# Substitutions in a minibinder against a pyruvate:ferredoxin oxidoreductase core domain protein

The target is a pyruvate:ferredoxin oxidoreductase core domain-containing protein from the Terrabacteria group, possibly a single domain of it. Its site combines loops and helices bearing both hydrophobic and charged side chains.

Target sequence: MEEHNLRLKKKYDEITKNEVRYELINTDDAEYILVAYGTMARICRSAILTLREEGIKVGMIRPITLWPFPNEAFDKIAKNGKGILVCELSLGQMIQDVKIAVNGRYPIHFYGRAGGIIPEPIEIVKEIKKIKEGKYNE

Starting binder, 63 residues: GSFLSYYFKSPEAAYYFAEELQRRIDELEEKIEEGDEEAFYYYDEVYSLFYEARRLYYALAAQ

Modelled complex:
């Protein structure tokens, strides 16, 4: 029954009203934003260093609370931001939350690796360069 | 993911499990900040399980 499901959702929404936590890394001047957590976030930190040494202004949003998702973090992207790359060690779990938070304000790209394969930072560097050059294909 | 549906049959159970996993993430964050690199190996697994539990909650709540 729709009324029962709506009442249950409302109850859980009230219970899950928690303080959101997230980290912003070099986002103030970033043209491109990586979004990652866990091991992937460590890989992305290394990629940012390489990209910035090459003159490409990349930052990262690292969500810590996932429920509720820290939507407000995505309001802090520089106004001239050109795109977002969501990086996961999965086939896409967080990217849906990011799409909702961004609400169409920026192009969103995805990099995923499954099966316990941990990419090198150079893989992320290559993906950002493809996006910058307009050569990104899913 | 699909194995959670064998253990949790109500949206309440799935919700509380997801909430527990978020608290576990918070604990792992603290341990990692303290230099406990062993905690880091569980980190991605707990995040993945959290997303599965949250997905199950929404599926059960939607009926």
């Amino acid at each position: 029954m729709e009324e029962h499901n709506l009442r249950l959702k409302k109850k859980y929404d009230e219970i899950t009203k928690n303080e959101v936590r997230y980290e912003l890394i070099n986002t103030d001047d970033a043209e491109y934003i990586l979004v990652a957590y866990g091991t992937m976030a460590r890989i992305c930190r290394s990629a940012i260093l390489t990209l910035r040494e090459e003159g490409i202004k990349v930052g990262m949003i690292r969500p810590i609370t996932l429920w509720p998702f820290p939507n407000e973090a995505f309001d802090k992207i520089a106004k001239n931001g050109k795109g977002i790359l969501v990086c996961e060690l999965s086939l896409g779990q967080m990217i849906q939350d990011v799409k909702i938070a961004v609400n169409g304000r920026y192009p969103i790209h995805f990099y995923g690796r499954a099966g316990g394969i941990i990419p090198e930072p150079i893989e992320i560097v290559k993906e950002i360069k493809k996006i910058k050059e307009g050569k990104y294909n899913e | 993911g699909s194995f959670l549906s064998y253990y949790f049959k109500s949206p309440e159970a799935a919700y509380y499990f997801a909430e527990e996993l978020q608290r576990r993430i918070d604990e792992l964050e603290e341990k990692i900040e303290e230099g406990d690199e062993e905690a880091f190996y569980y980190y991605d697994e707990v995040y993945s399980l959290f997303y599965e539990a949250r997905r199950l909650y929404y599926a059960l709540a939607a009926q």

Initially, binder helices 2 and 3 lie against target Y37, L66 and W67, with salt bridges to target R21, R62 and D97. All structures and binding effects described here are computed, not measured. Each trial makes one substitution in the incumbent, the best design so far.

## Trial 1: E29→W

The binder with E29→W should bind the target less avidly than the starting design, which stays. On helix 2, E29 forms a salt bridge with target R62 and rests against target I64. Tryptophan yields no reliable pose, perhaps because a bulky neutral ring cannot replace the carboxylate.

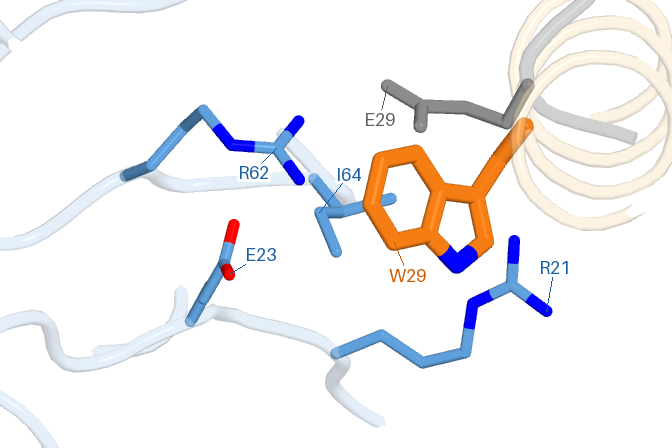
E29→W near target R21, E23, R62 and I64, with the old side chain gray, the new one orange and target residues blue. Here and below, any dashes link polar atoms that lie close in one sampled model; the description keeps to bonds found in a majority of the models.

## Trial 2: E12→Y

E12→Y is likely beneficial for binding and is carried forward. On helix 2, the glutamate only grazes target L8 and the tyrosine has no lasting partner, so local contacts do not explain the gain. The binder shifts, giving up salt bridges to target R21 and R62, while its Q22 and D26 gain hydrogen bonds to the target's W67 backbone and Y37, respectively.

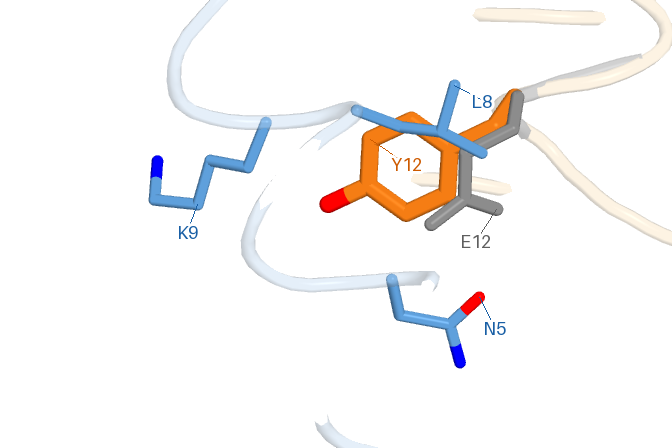
E12→Y with target N5, L8 and K9.

## Trial 3: E33→D

Much weaker binding is computed for E33→D, and the incumbent stands. E33, on helix 2, hydrogen-bonds to target T39 and forms a salt bridge with target R42. Aspartate holds neither, and the binder adopts a different pose. One methylene shorter, it probably cannot reach these partners.

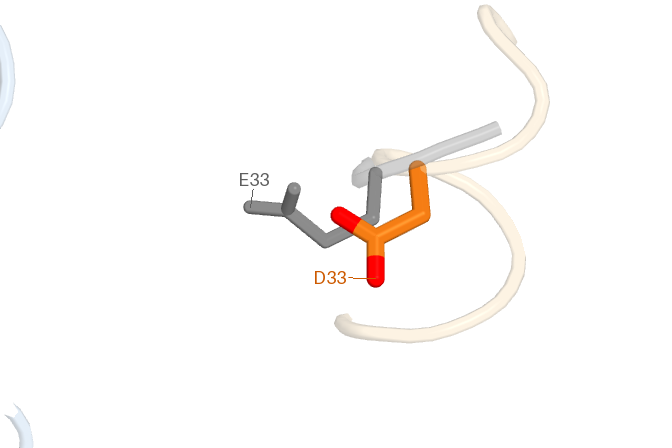
E33→D, with no target residue close enough to draw.

## Trial 4: Y43→F

The binder with Y43→F should bind less avidly than the incumbent and is set aside. Either ring at this helix 3 position lies against target L89, and binder I25 gains contact with target Y37. The contacts do not reveal why the hydroxyl matters.

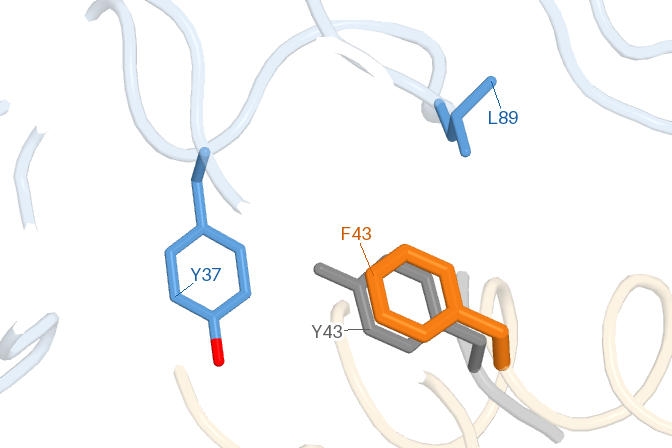
Y43→F with target Y37 and L89.

## Trial 5: Y47→R

Y47→R is likely highly detrimental to binding and is dropped. From helix 3, Y47 nestles against target L66, S90 and Q93 and hydrogen-bonds to target E88. Arginine could in principle pair with that glutamate, yet the variant cannot be placed with confidence. The partly hydrophobic surface appears to suit a rigid ring with a polar tip.

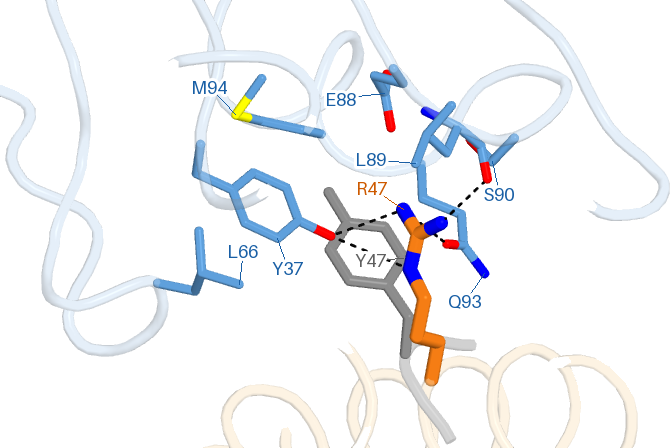
Y47→R amid target Y37, L66, E88, S90 and Q93.

## Trial 6: F40→L

Tighter binding is computed for F40→L, which joins E12→Y in the incumbent. Both side chains reach from helix 3 to target G116 and I118. With the partners unchanged, the smaller aliphatic group may simply fit this loop better.

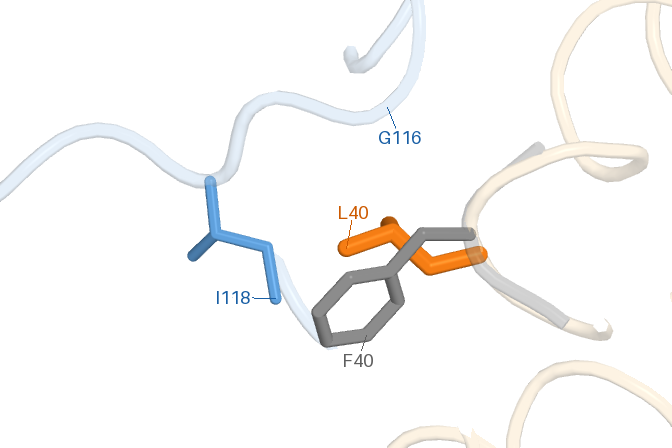
F40→L with target G116 and I118.

## Trial 7: E33→D with L40 present

The binder with E33→D should again bind far less avidly than the incumbent, so E33 stays. Aspartate loses target T39 and R42. As the pose shifts, binder E29 leaves target G38 and the T39 backbone for R62 and I64, suggesting that glutamate's reach at position 33 helps position the helix.

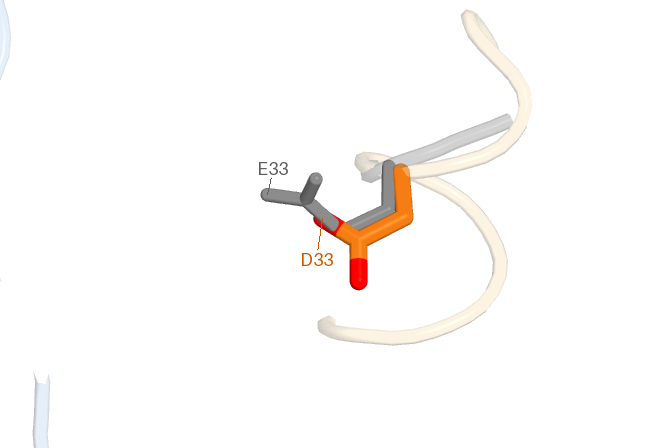
E33→D in the L40 binder, with no target residue near enough to show.

## Trial 8: D44→Q

D44→Q is likely detrimental relative to the incumbent and is not kept. D44, on helix 3, hydrogen-bonds to target S90. The longer glutamine bonds instead to the target backbone at L89, R113, G115 and G116, while binder S48 loses its bond to target Q93. The new bonds apparently do not compensate.

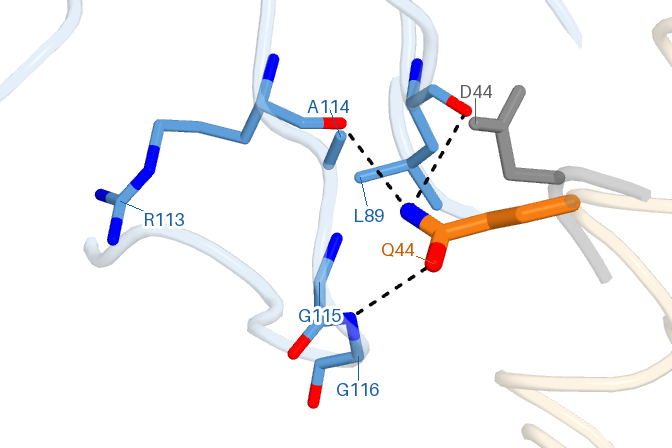
D44→Q with target L89, R113, A114, G115 and G116.

## Trial 9: E29→D

Essentially unaltered binding is computed for E29→D, and the incumbent keeps E29. Both acids touch target G38 and hydrogen-bond to the backbone and side chain of target T39, although binder E33 loses its own bond to T39. A carboxylate of either length seems to serve here.

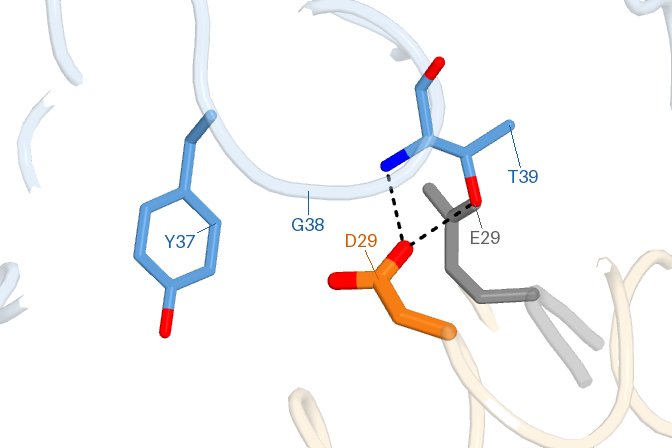
E29→D with target Y37, G38 and T39.

## Trial 10: Y51→N

The binder with Y51→N should bind far less avidly than the incumbent and is discarded. On helix 3, Y51 lies against target Q93 and M94. Asparagine trades that packing for hydrogen bonds to Q93, while binder D44 and Y47 lose their bonds to target S90 and E88. The large ring may brace these neighbors.

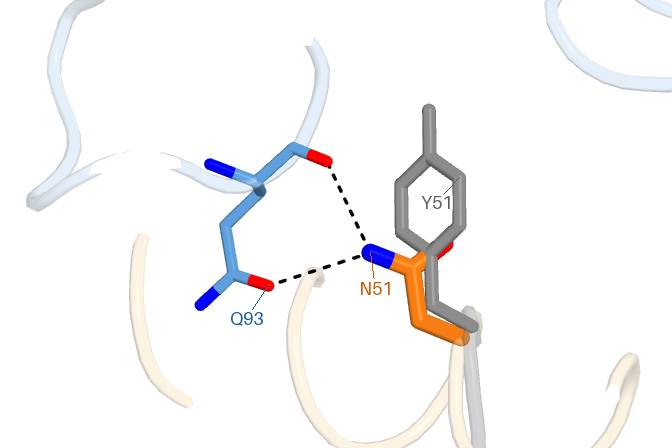
Y51→N with target Q93.

## Trial 11: R23→E

R23→E is likely neutral for binding and is not adopted. Neither side chain at this helix 2 position engages the target consistently, which probably explains why charge reversal is tolerated.

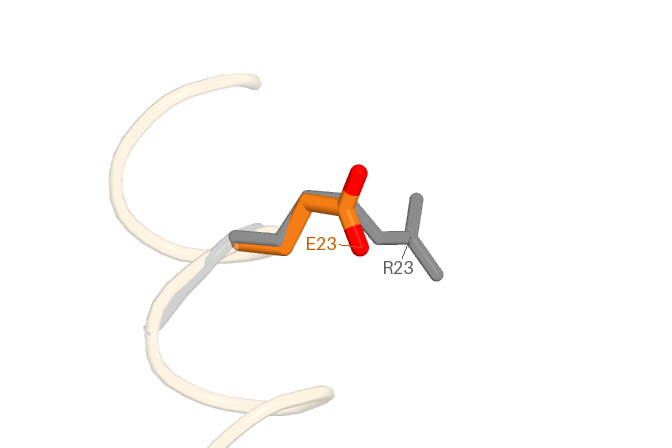
R23→E, with no target residue close enough to draw.

## Trial 12: A18→I

Weaker binding is computed for A18→I, so A18 remains. Both residues meet target W67 from helix 2. Despite gains elsewhere, including a hydrogen bond from binder Y51 to target D97, the branched side chain may be too bulky to sit well against the indole.

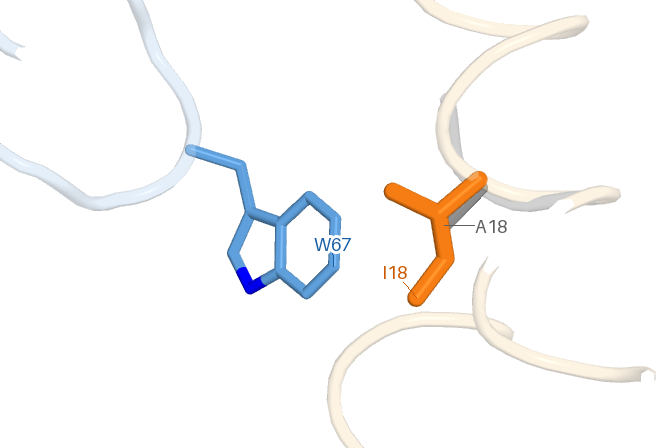
A18→I with target W67.

## Trial 13: E33→R

The binder with E33→R should bind far less avidly than the incumbent and is rejected. Contacts with target T39 and R42 vanish and the pose shifts, taking binder D26 from target Y37 to R21. Repulsion from R42 may contribute, but the aspartate results suggest that losing a well-placed carboxylate is damaging enough.

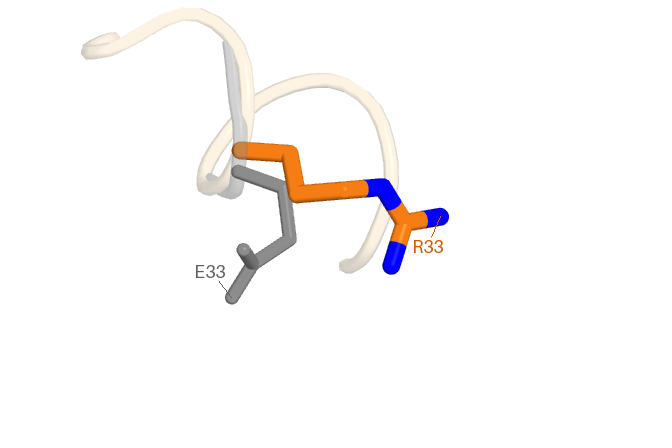
E33→R, with no target residue near enough to show.

## Trial 14: E29→F

E29→F is likely strongly detrimental to binding, leaving the incumbent in place. The ring cannot reproduce glutamate's hydrogen bonds to target T39 and settles against target R21, R62 and I64. In the shifted pose, binder I32 loses its packing against T39 and E33 its hydrogen bond, consistent with an anchoring role for the acid.

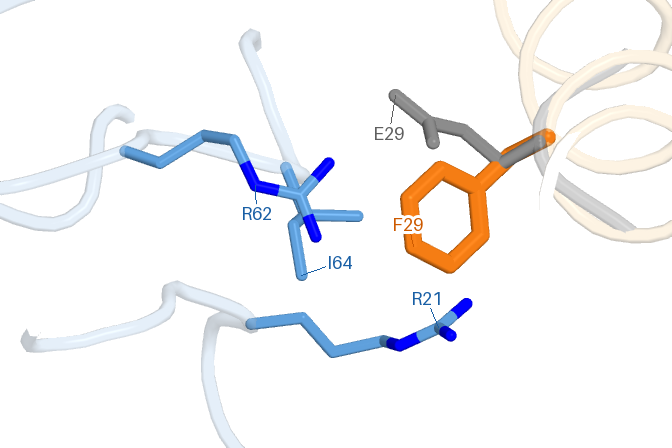
E29→F with target R21, R62 and I64.

## Trial 15: A18→G

Weaker binding is computed for A18→G, which is not retained. Lacking alanine's methyl group, glycine only brushes target W67, and binder Q22 loses its bond to that residue's backbone. Glycine may also destabilize the helix. Together with the isoleucine result, this suggests that a methyl group best fills the space.

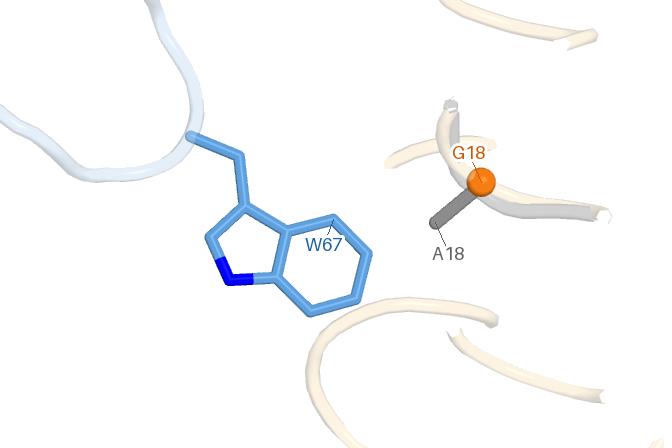
A18→G with target W67.

## Trial 16: Y51→F

The binder with Y51→F should bind far less avidly than the incumbent, so Y51 stays. Phenylalanine still meets target Q93 and M94 and adds Y37 and L66. However, the pose shifts, breaking hydrogen bonds from binder D26 and E29 to target Y37 and the T39 backbone. The tyrosine hydroxyl has no steady hydrogen bond to the target in the incumbent, so its role is unclear.

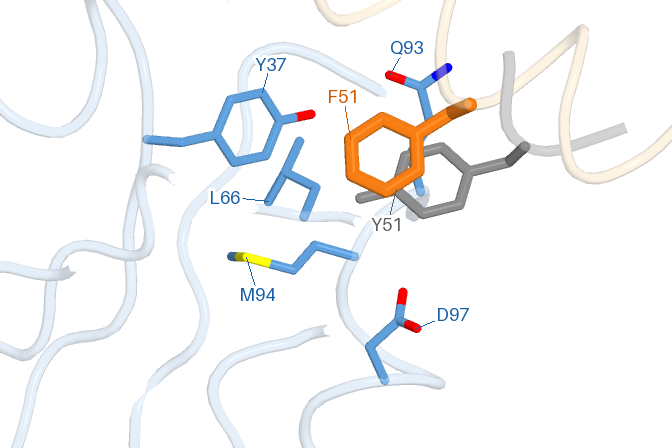
Y51→F with target Y37, L66, Q93, M94 and D97.

## Trial 17: Y51→I

Y51→I is likely very detrimental to binding and is dropped. Where tyrosine rests on target Q93 and M94, isoleucine merely skims Q93, Q96 and D97. As with asparagine, binder D44 and Y47 lose their bonds to target S90 and E88. Hydrophobicity alone appears insufficient.

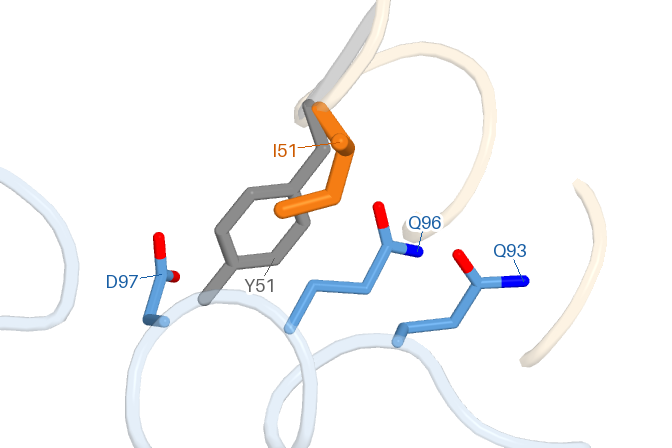
Y51→I with target Q93, Q96 and D97.

## Trial 18: E29→Y

Much weaker binding is computed for E29→Y, and the incumbent is unchanged. The side chain leaves target G38 and T39 for R21 and I64, and the binder shifts much as it does with phenylalanine. A hydroxyl on the ring seems no replacement for the carboxylate.

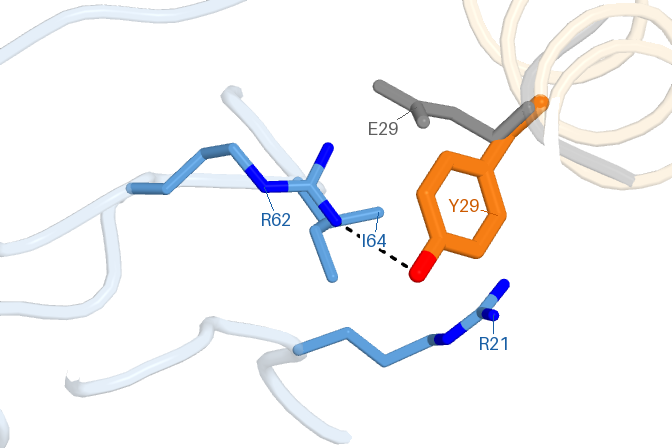
E29→Y with target R21, R62 and I64.

## Final design: E12→Y and F40→L

The best design carries E12→Y and F40→L. It is predicted to bind far better than the starting design, and its interface is modelled with confidence.

Final sequence: GSFLSYYFKSPYAAYYFAEELQRRIDELEEKIEEGDEEALYYYDEVYSLFYEARRLYYALAAQ

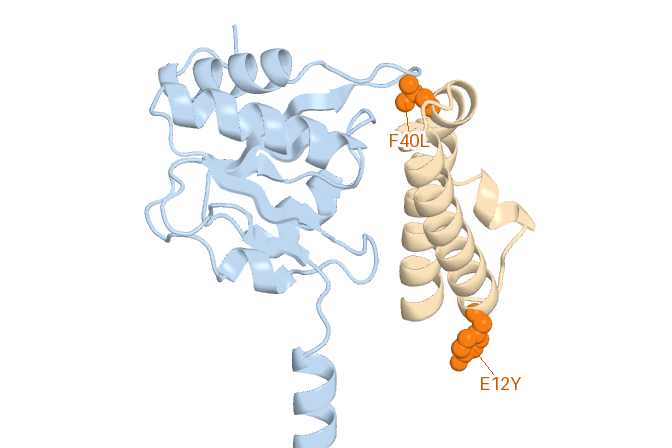
The final complex, with the target pale blue, the binder pale orange and the E12→Y and F40→L side chains as orange spheres.

## What the target wants from a binder

On binder helix 2, the predictions favor alanine at 18 against target W67, either acid at 29 for target T39, and glutamate at 33 to reach target R42. Tyrosine is preferred to glutamate at 12 without an evident contact, while 23 accepts either charge.

On helix 3, they favor leucine at 40 against target G116 and I118, aspartate at 44 for target S90, and tyrosines at 43, 47 and 51 along the target stretch from E88 to M94. Binder Y15, F50, R54, Y57 and Y58 surround target W67, and R54 also pairs with target D97, though these positions are untested.

The largest predicted losses follow from placing phenylalanine or tyrosine at 29, shortening E33 or reversing its charge, putting arginine at 47, or exchanging Y51 for asparagine, isoleucine or even phenylalanine. Several of these variants gain contacts and still fare poorly, so the predictions favor preserving the hydrogen bonds to target Y37, T39, E88 and S90 over adding contacts elsewhere.